Biochemist: How does a nanobody grip a site where acidic side chains, which prefer water, lie beside exposed aromatic rings? The target is the ferredoxin component of an alphaproteobacterial carbazole 1,9a-dioxygenase/p-cumate 2,3-dioxygenase.

Target: MSDSKFLRLCCISDIPDSGILRVTVPGYDPLAVCQVDGAFFAIADTCSHGMASLSEGDIEDGQIFCPFHGGGFEIATGNPTERPCTIPIATYPVKRVEDALFIASK

Starting nanobody: QVQLQESGGGLVQAGGSLRLSCAASGTIRRINSAGWYRQAPGKERELVAGISRLDSTYYADSVKSRFTISRDNAKNTVYLQMNSLKPEDTAVYYCAARISGLPPQRYWGQGTQVTVSS

Structural biologist: It has to replace that water with polar partners while covering the rings. The structures and outcomes here are model predictions, plausible but untested. Numbering runs sequentially along each chain, and the template is the best design so far.

Biochemist: Would R to D at position 98, in CDR3, be preferred over the template?

Structural biologist: No, the template is predicted to bind far better. R98 lies against target F65 and forms a salt bridge with target E82. The variant has no reliable placement, probably because aspartate is too short and repels that glutamate.

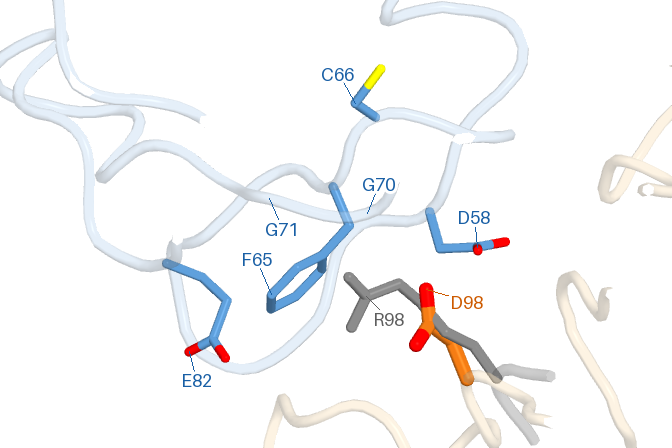
R to D at position 98 near target F65 and E82, with the old side chain gray, the new orange and target residues blue. Dashes in these pictures mark polar contacts in a single prediction; the text counts only contacts that most of the models share.

Biochemist: Would I regret ordering S to G at position 56 with G to E at position 101?

Structural biologist: Probably; predicted binding gets worse. In CDR2, S56 hydrogen-bonds to target E56, while G101 in CDR3 grazes target E60. The variant's position is uncertain. Losing a hydroxyl or bringing two acids together could each be responsible.

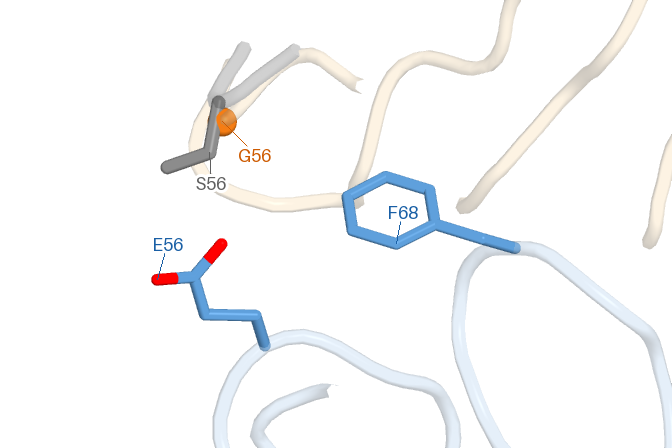
S to G at position 56, with target E56 and F68.

Biochemist: Do L to N at position 102 and P to R at position 104, both in CDR3, make a stronger or weaker candidate?

Structural biologist: Much stronger, the model suggests, and this becomes the template. Position 102 only brushes target E60, before and after. P104 rested on target E60 and F65; R104 keeps F65, adding a backbone hydrogen bond to E60 and a salt bridge with target D61. Binder P103 settles against target D58 and E60, although binder S33 loses its hydrogen bond to D58. Removing proline frees a backbone NH, which may help, but this round cannot separate the replacements.

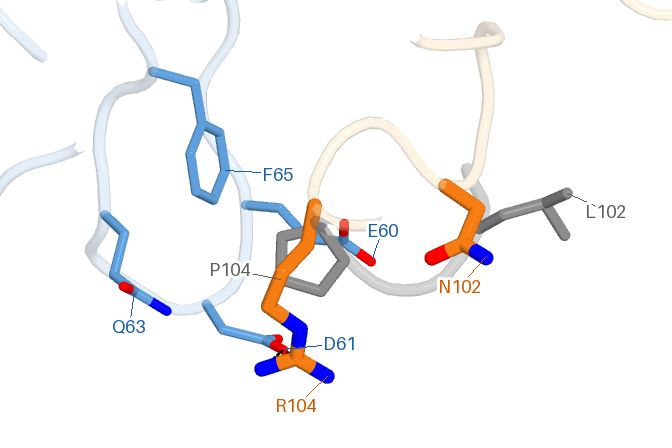
P to R at position 104 and L to N at position 102, with target E60, D61 and F65.

Biochemist: Does Y to I at position 58, in CDR2, bind less well than the template?

Structural biologist: Yes, far less well in the prediction. Y58 covers target F68 and H69; isoleucine reaches only F68. Binder L47 also loses F68, and binder S52 loses target P67, despite a new hydrogen bond from binder S33 to P67's backbone. A broad ring seems to support this whole patch.

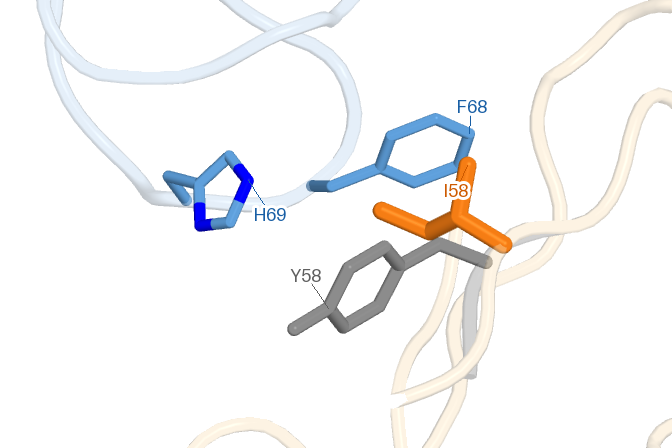
Y to I at position 58, with target F68 and H69.

Biochemist: Would R to L at position 53, in CDR2, be preferable?

Structural biologist: No, the model strongly favors the template. There R53 hydrogen-bonds to the backbone of target S55 and G57, pairs backbone to backbone with E56, and forms a salt bridge with D58. Leucine's side chain offers neither donors nor charge, which may explain why no dependable complex emerges.

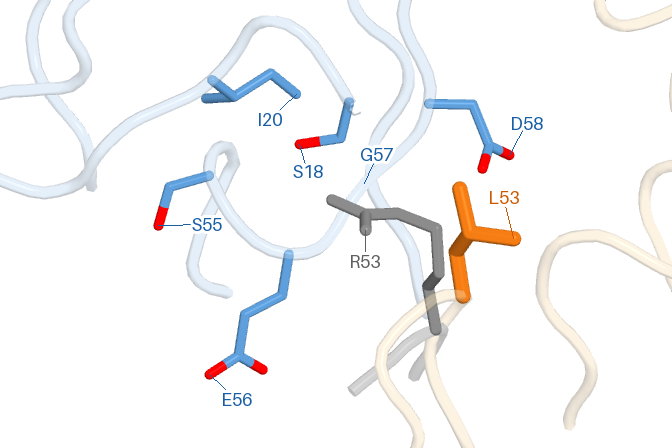
R to L at position 53, with target S55, E56, G57 and D58.

Biochemist: Is G to T at position 50 with S to T at position 56 an order I'd regret?

Structural biologist: Probably; expected binding falls sharply. Within CDR2, G50 just touches target F68 and S56 bonds to target E56. The variant cannot be placed confidently. Threonine keeps the hydroxyl at 56, but branching at either position might crowd the fit.

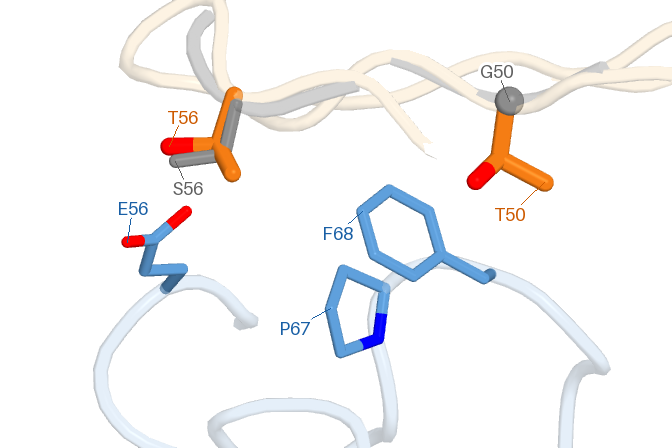
G to T at position 50 and S to T at position 56, laid onto the template's pose, with target E56 and F68.

Biochemist: Stronger or weaker with N to Y at position 32, in CDR1?

Structural biologist: Much weaker, by prediction. N32 nestles against target D58 and hydrogen-bonds to it. With tyrosine the model finds no convincing arrangement; the ring presumably cannot reproduce the compact amide's geometry.

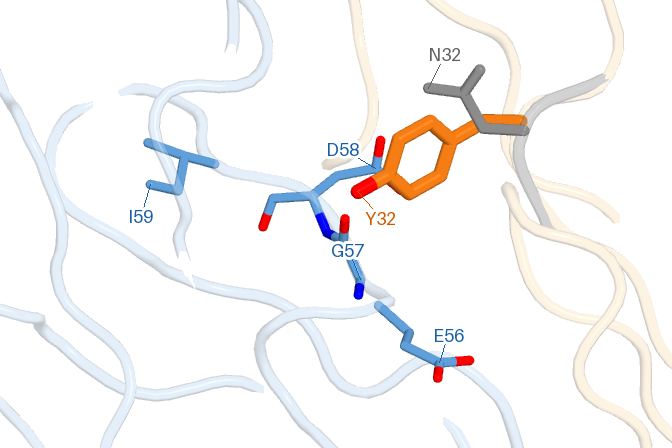
N to Y at position 32, laid onto the template's pose, with target D58 and I59.

Biochemist: Does binding suffer with S to D at position 33, in CDR1, plus S to T at position 52, in CDR2?

Structural biologist: Yes, heavily, according to the model. Yet position 33 still touches target P67, and 52 keeps its hydrogen bond to target E56 and its packing on E56, P67 and F68. Elsewhere, binder R53 loses its backbone pairing, Y58 leaves target H69, and R98 leaves target F65. CDR3 gains contacts with target C66, F65 and E82, apparently without compensating. Either the added acid or the added methyl could unsettle the fit.

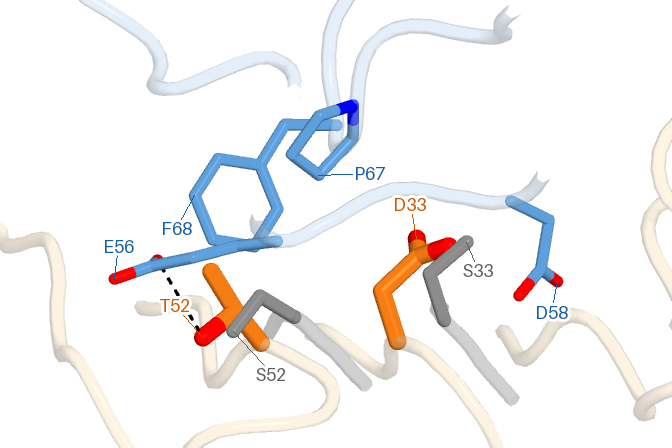
S to D at position 33 and S to T at position 52, with target E56, D58, P67 and F68.

Biochemist: Would you prefer N to E at position 32 with I to F at position 51, in CDR2?

Structural biologist: No, the template's computed binding is far better. N32 bonds to target D58, whereas I51 scarcely meets target F68. The variant lacks a trustworthy pose. Glutamate could repel D58, or phenylalanine could distort CDR2.

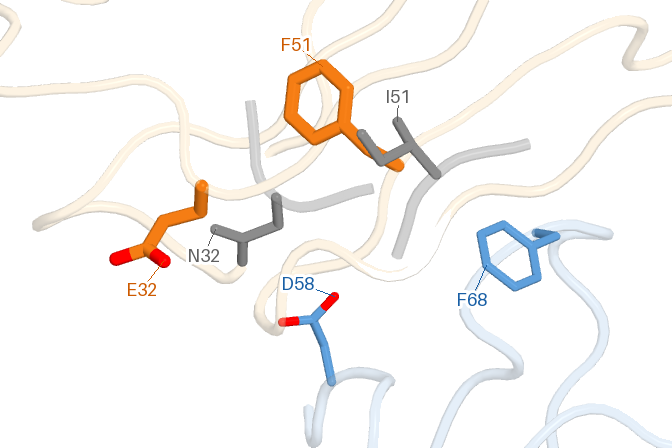
N to E at position 32 and I to F at position 51, with target D58 and F68.

Biochemist: Would I regret N to R at position 32?

Structural biologist: Probably; predicted binding is much worse. Arginine complements target D58 in charge, yet no clear binding mode replaces the one with asparagine's hydrogen bond. Every replacement tried here is longer than asparagine, so size may matter more than charge.

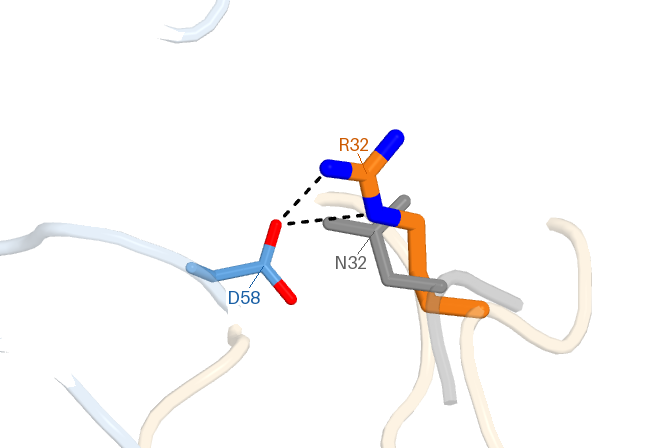
N to R at position 32, with target D58.

Biochemist: Is the candidate stronger or weaker with S to G at position 56 and N to G at position 102?

Structural biologist: Far weaker, the model suggests. Glycine removes the hydroxyl that binds target E56, and N102 had only a glancing contact with target E60. Placement becomes uncertain. The lost hydroxyl or floppier loops could contribute, but position 56 never changes alone in these rounds.

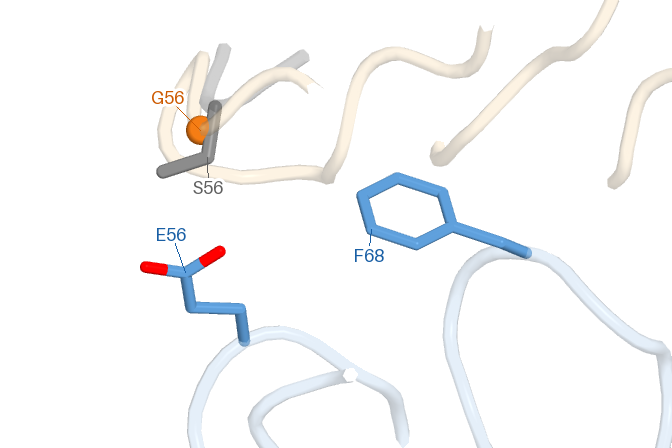
S to G at position 56, with target E56 and F68.

Biochemist: Does N in place of R at position 53 bind less well?

Structural biologist: Yes, it is predicted to bind far less well, and its pose is unresolved. Asparagine can donate hydrogen bonds, but probably cannot span the backbone of target S55 and G57, and it has no charge for D58. Together with leucine, this suggests that reach and charge both count.

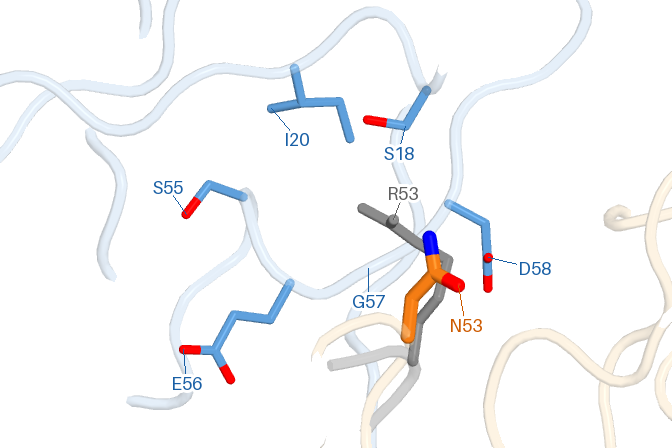
R to N at position 53, with target S55, G57 and D58.

Biochemist: Would I to F at position 51 with R to K at position 98 be preferred?

Structural biologist: No, the template is expected to bind far better, and the variant finds no credible pose. Lysine retains the charge facing target E82 but lacks arginine's flat group to lay on target F65. However, enlarging I51, at the fringe of target F68, might be the cause instead.

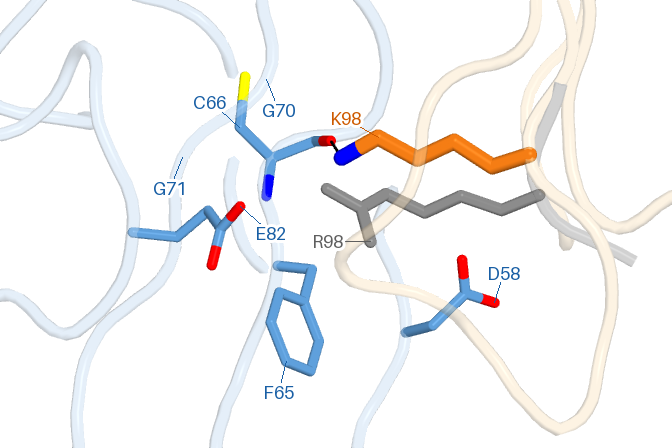
R to K at position 98, with target F65 and E82.

Biochemist: Is R to A at position 104 something I'd regret ordering?

Structural biologist: No, it improves predicted binding and becomes the template. The salt bridge with target D61 goes, but alanine keeps the backbone hydrogen bond to target E60 and packs against both E60 and F65. So the bridge looks dispensable. The useful feature is probably the backbone NH, which proline lacks, with a small side chain allowing a close fit.

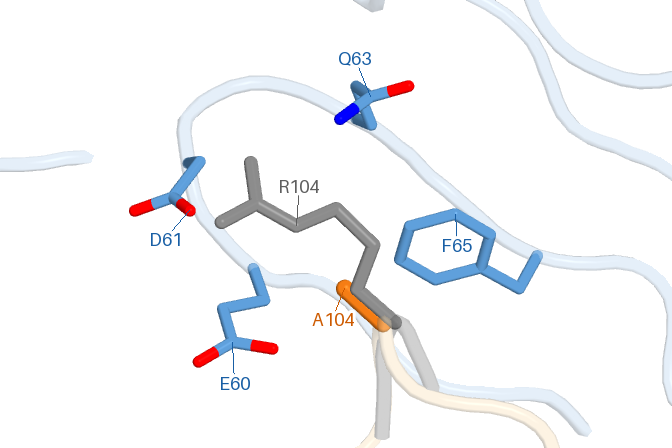
R to A at position 104, with target E60, D61 and F65.

Biochemist: Stronger or weaker with L to K at position 54, in CDR2?

Structural biologist: Much weaker in the model. Lysine lies against target E56 as leucine does, without forming a salt bridge, and neighboring binder R53 loses its backbone pairing with E56. That suggests a shifted loop with no electrostatic reward.

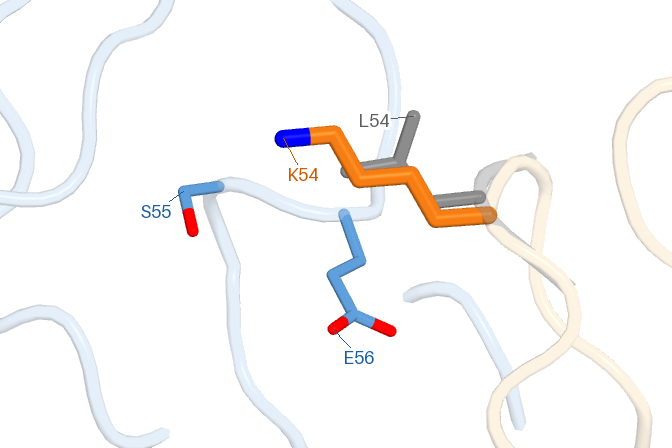
L to K at position 54, with target S55 and E56.

Biochemist: Does R to I at position 98 bind less well than the template?

Structural biologist: Yes, far less well by prediction, with no settled pose. Isoleucine might suit target F65, but cannot pair with target E82. Arginine appears to serve both at once.

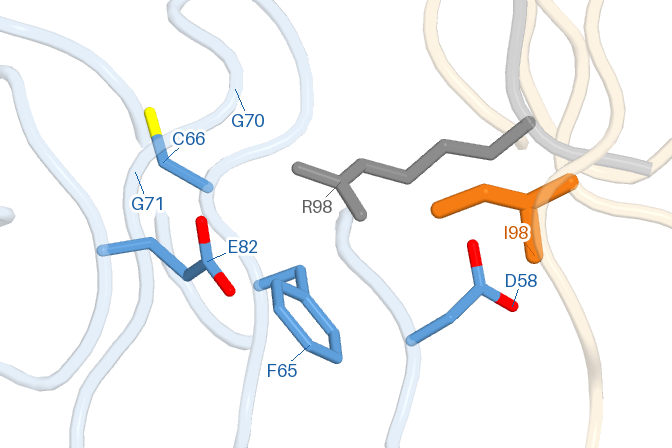
R to I at position 98, with target F65 and E82.

Biochemist: Which design comes out best overall?

Structural biologist: The one carrying L to N at position 102 and P to A at position 104. It is predicted to bind far better than the start, with moderate confidence in its interface.

Final nanobody: QVQLQESGGGLVQAGGSLRLSCAASGTIRRINSAGWYRQAPGKERELVAGISRLDSTYYADSVKSRFTISRDNAKNTVYLQMNSLKPEDTAVYYCAARISGNPAQRYWGQGTQVTVSS

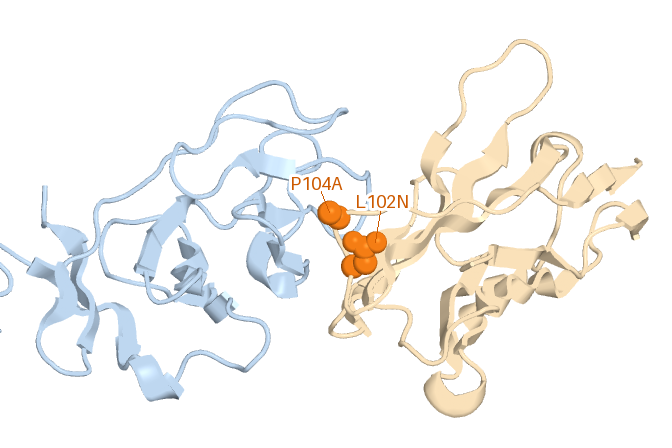
The whole final complex, with the target pale blue, the binder pale orange and side chains differing from the start as orange spheres.

Biochemist: What does this target want from a binder?

Structural biologist: The predictions favor arginines at binder positions 53 and 98, the first for target D58 and nearby backbone, the second for F65 and E82. They favor a compact amide at binder 32 facing D58, and a broad aromatic at binder 58 over F68 and H69. Position 104 prefers a small residue with its backbone available to target E60.

Around target E56, the models retain binder S52, S56 and L54, though the serines change only alongside other replacements. Framework Y37 and L47 also meet target F68, but remain untested. The predictions disfavor shortening those arginines, enlarging position 32, or adding positive charge at 32, 54 or 104 simply because an acid is nearby.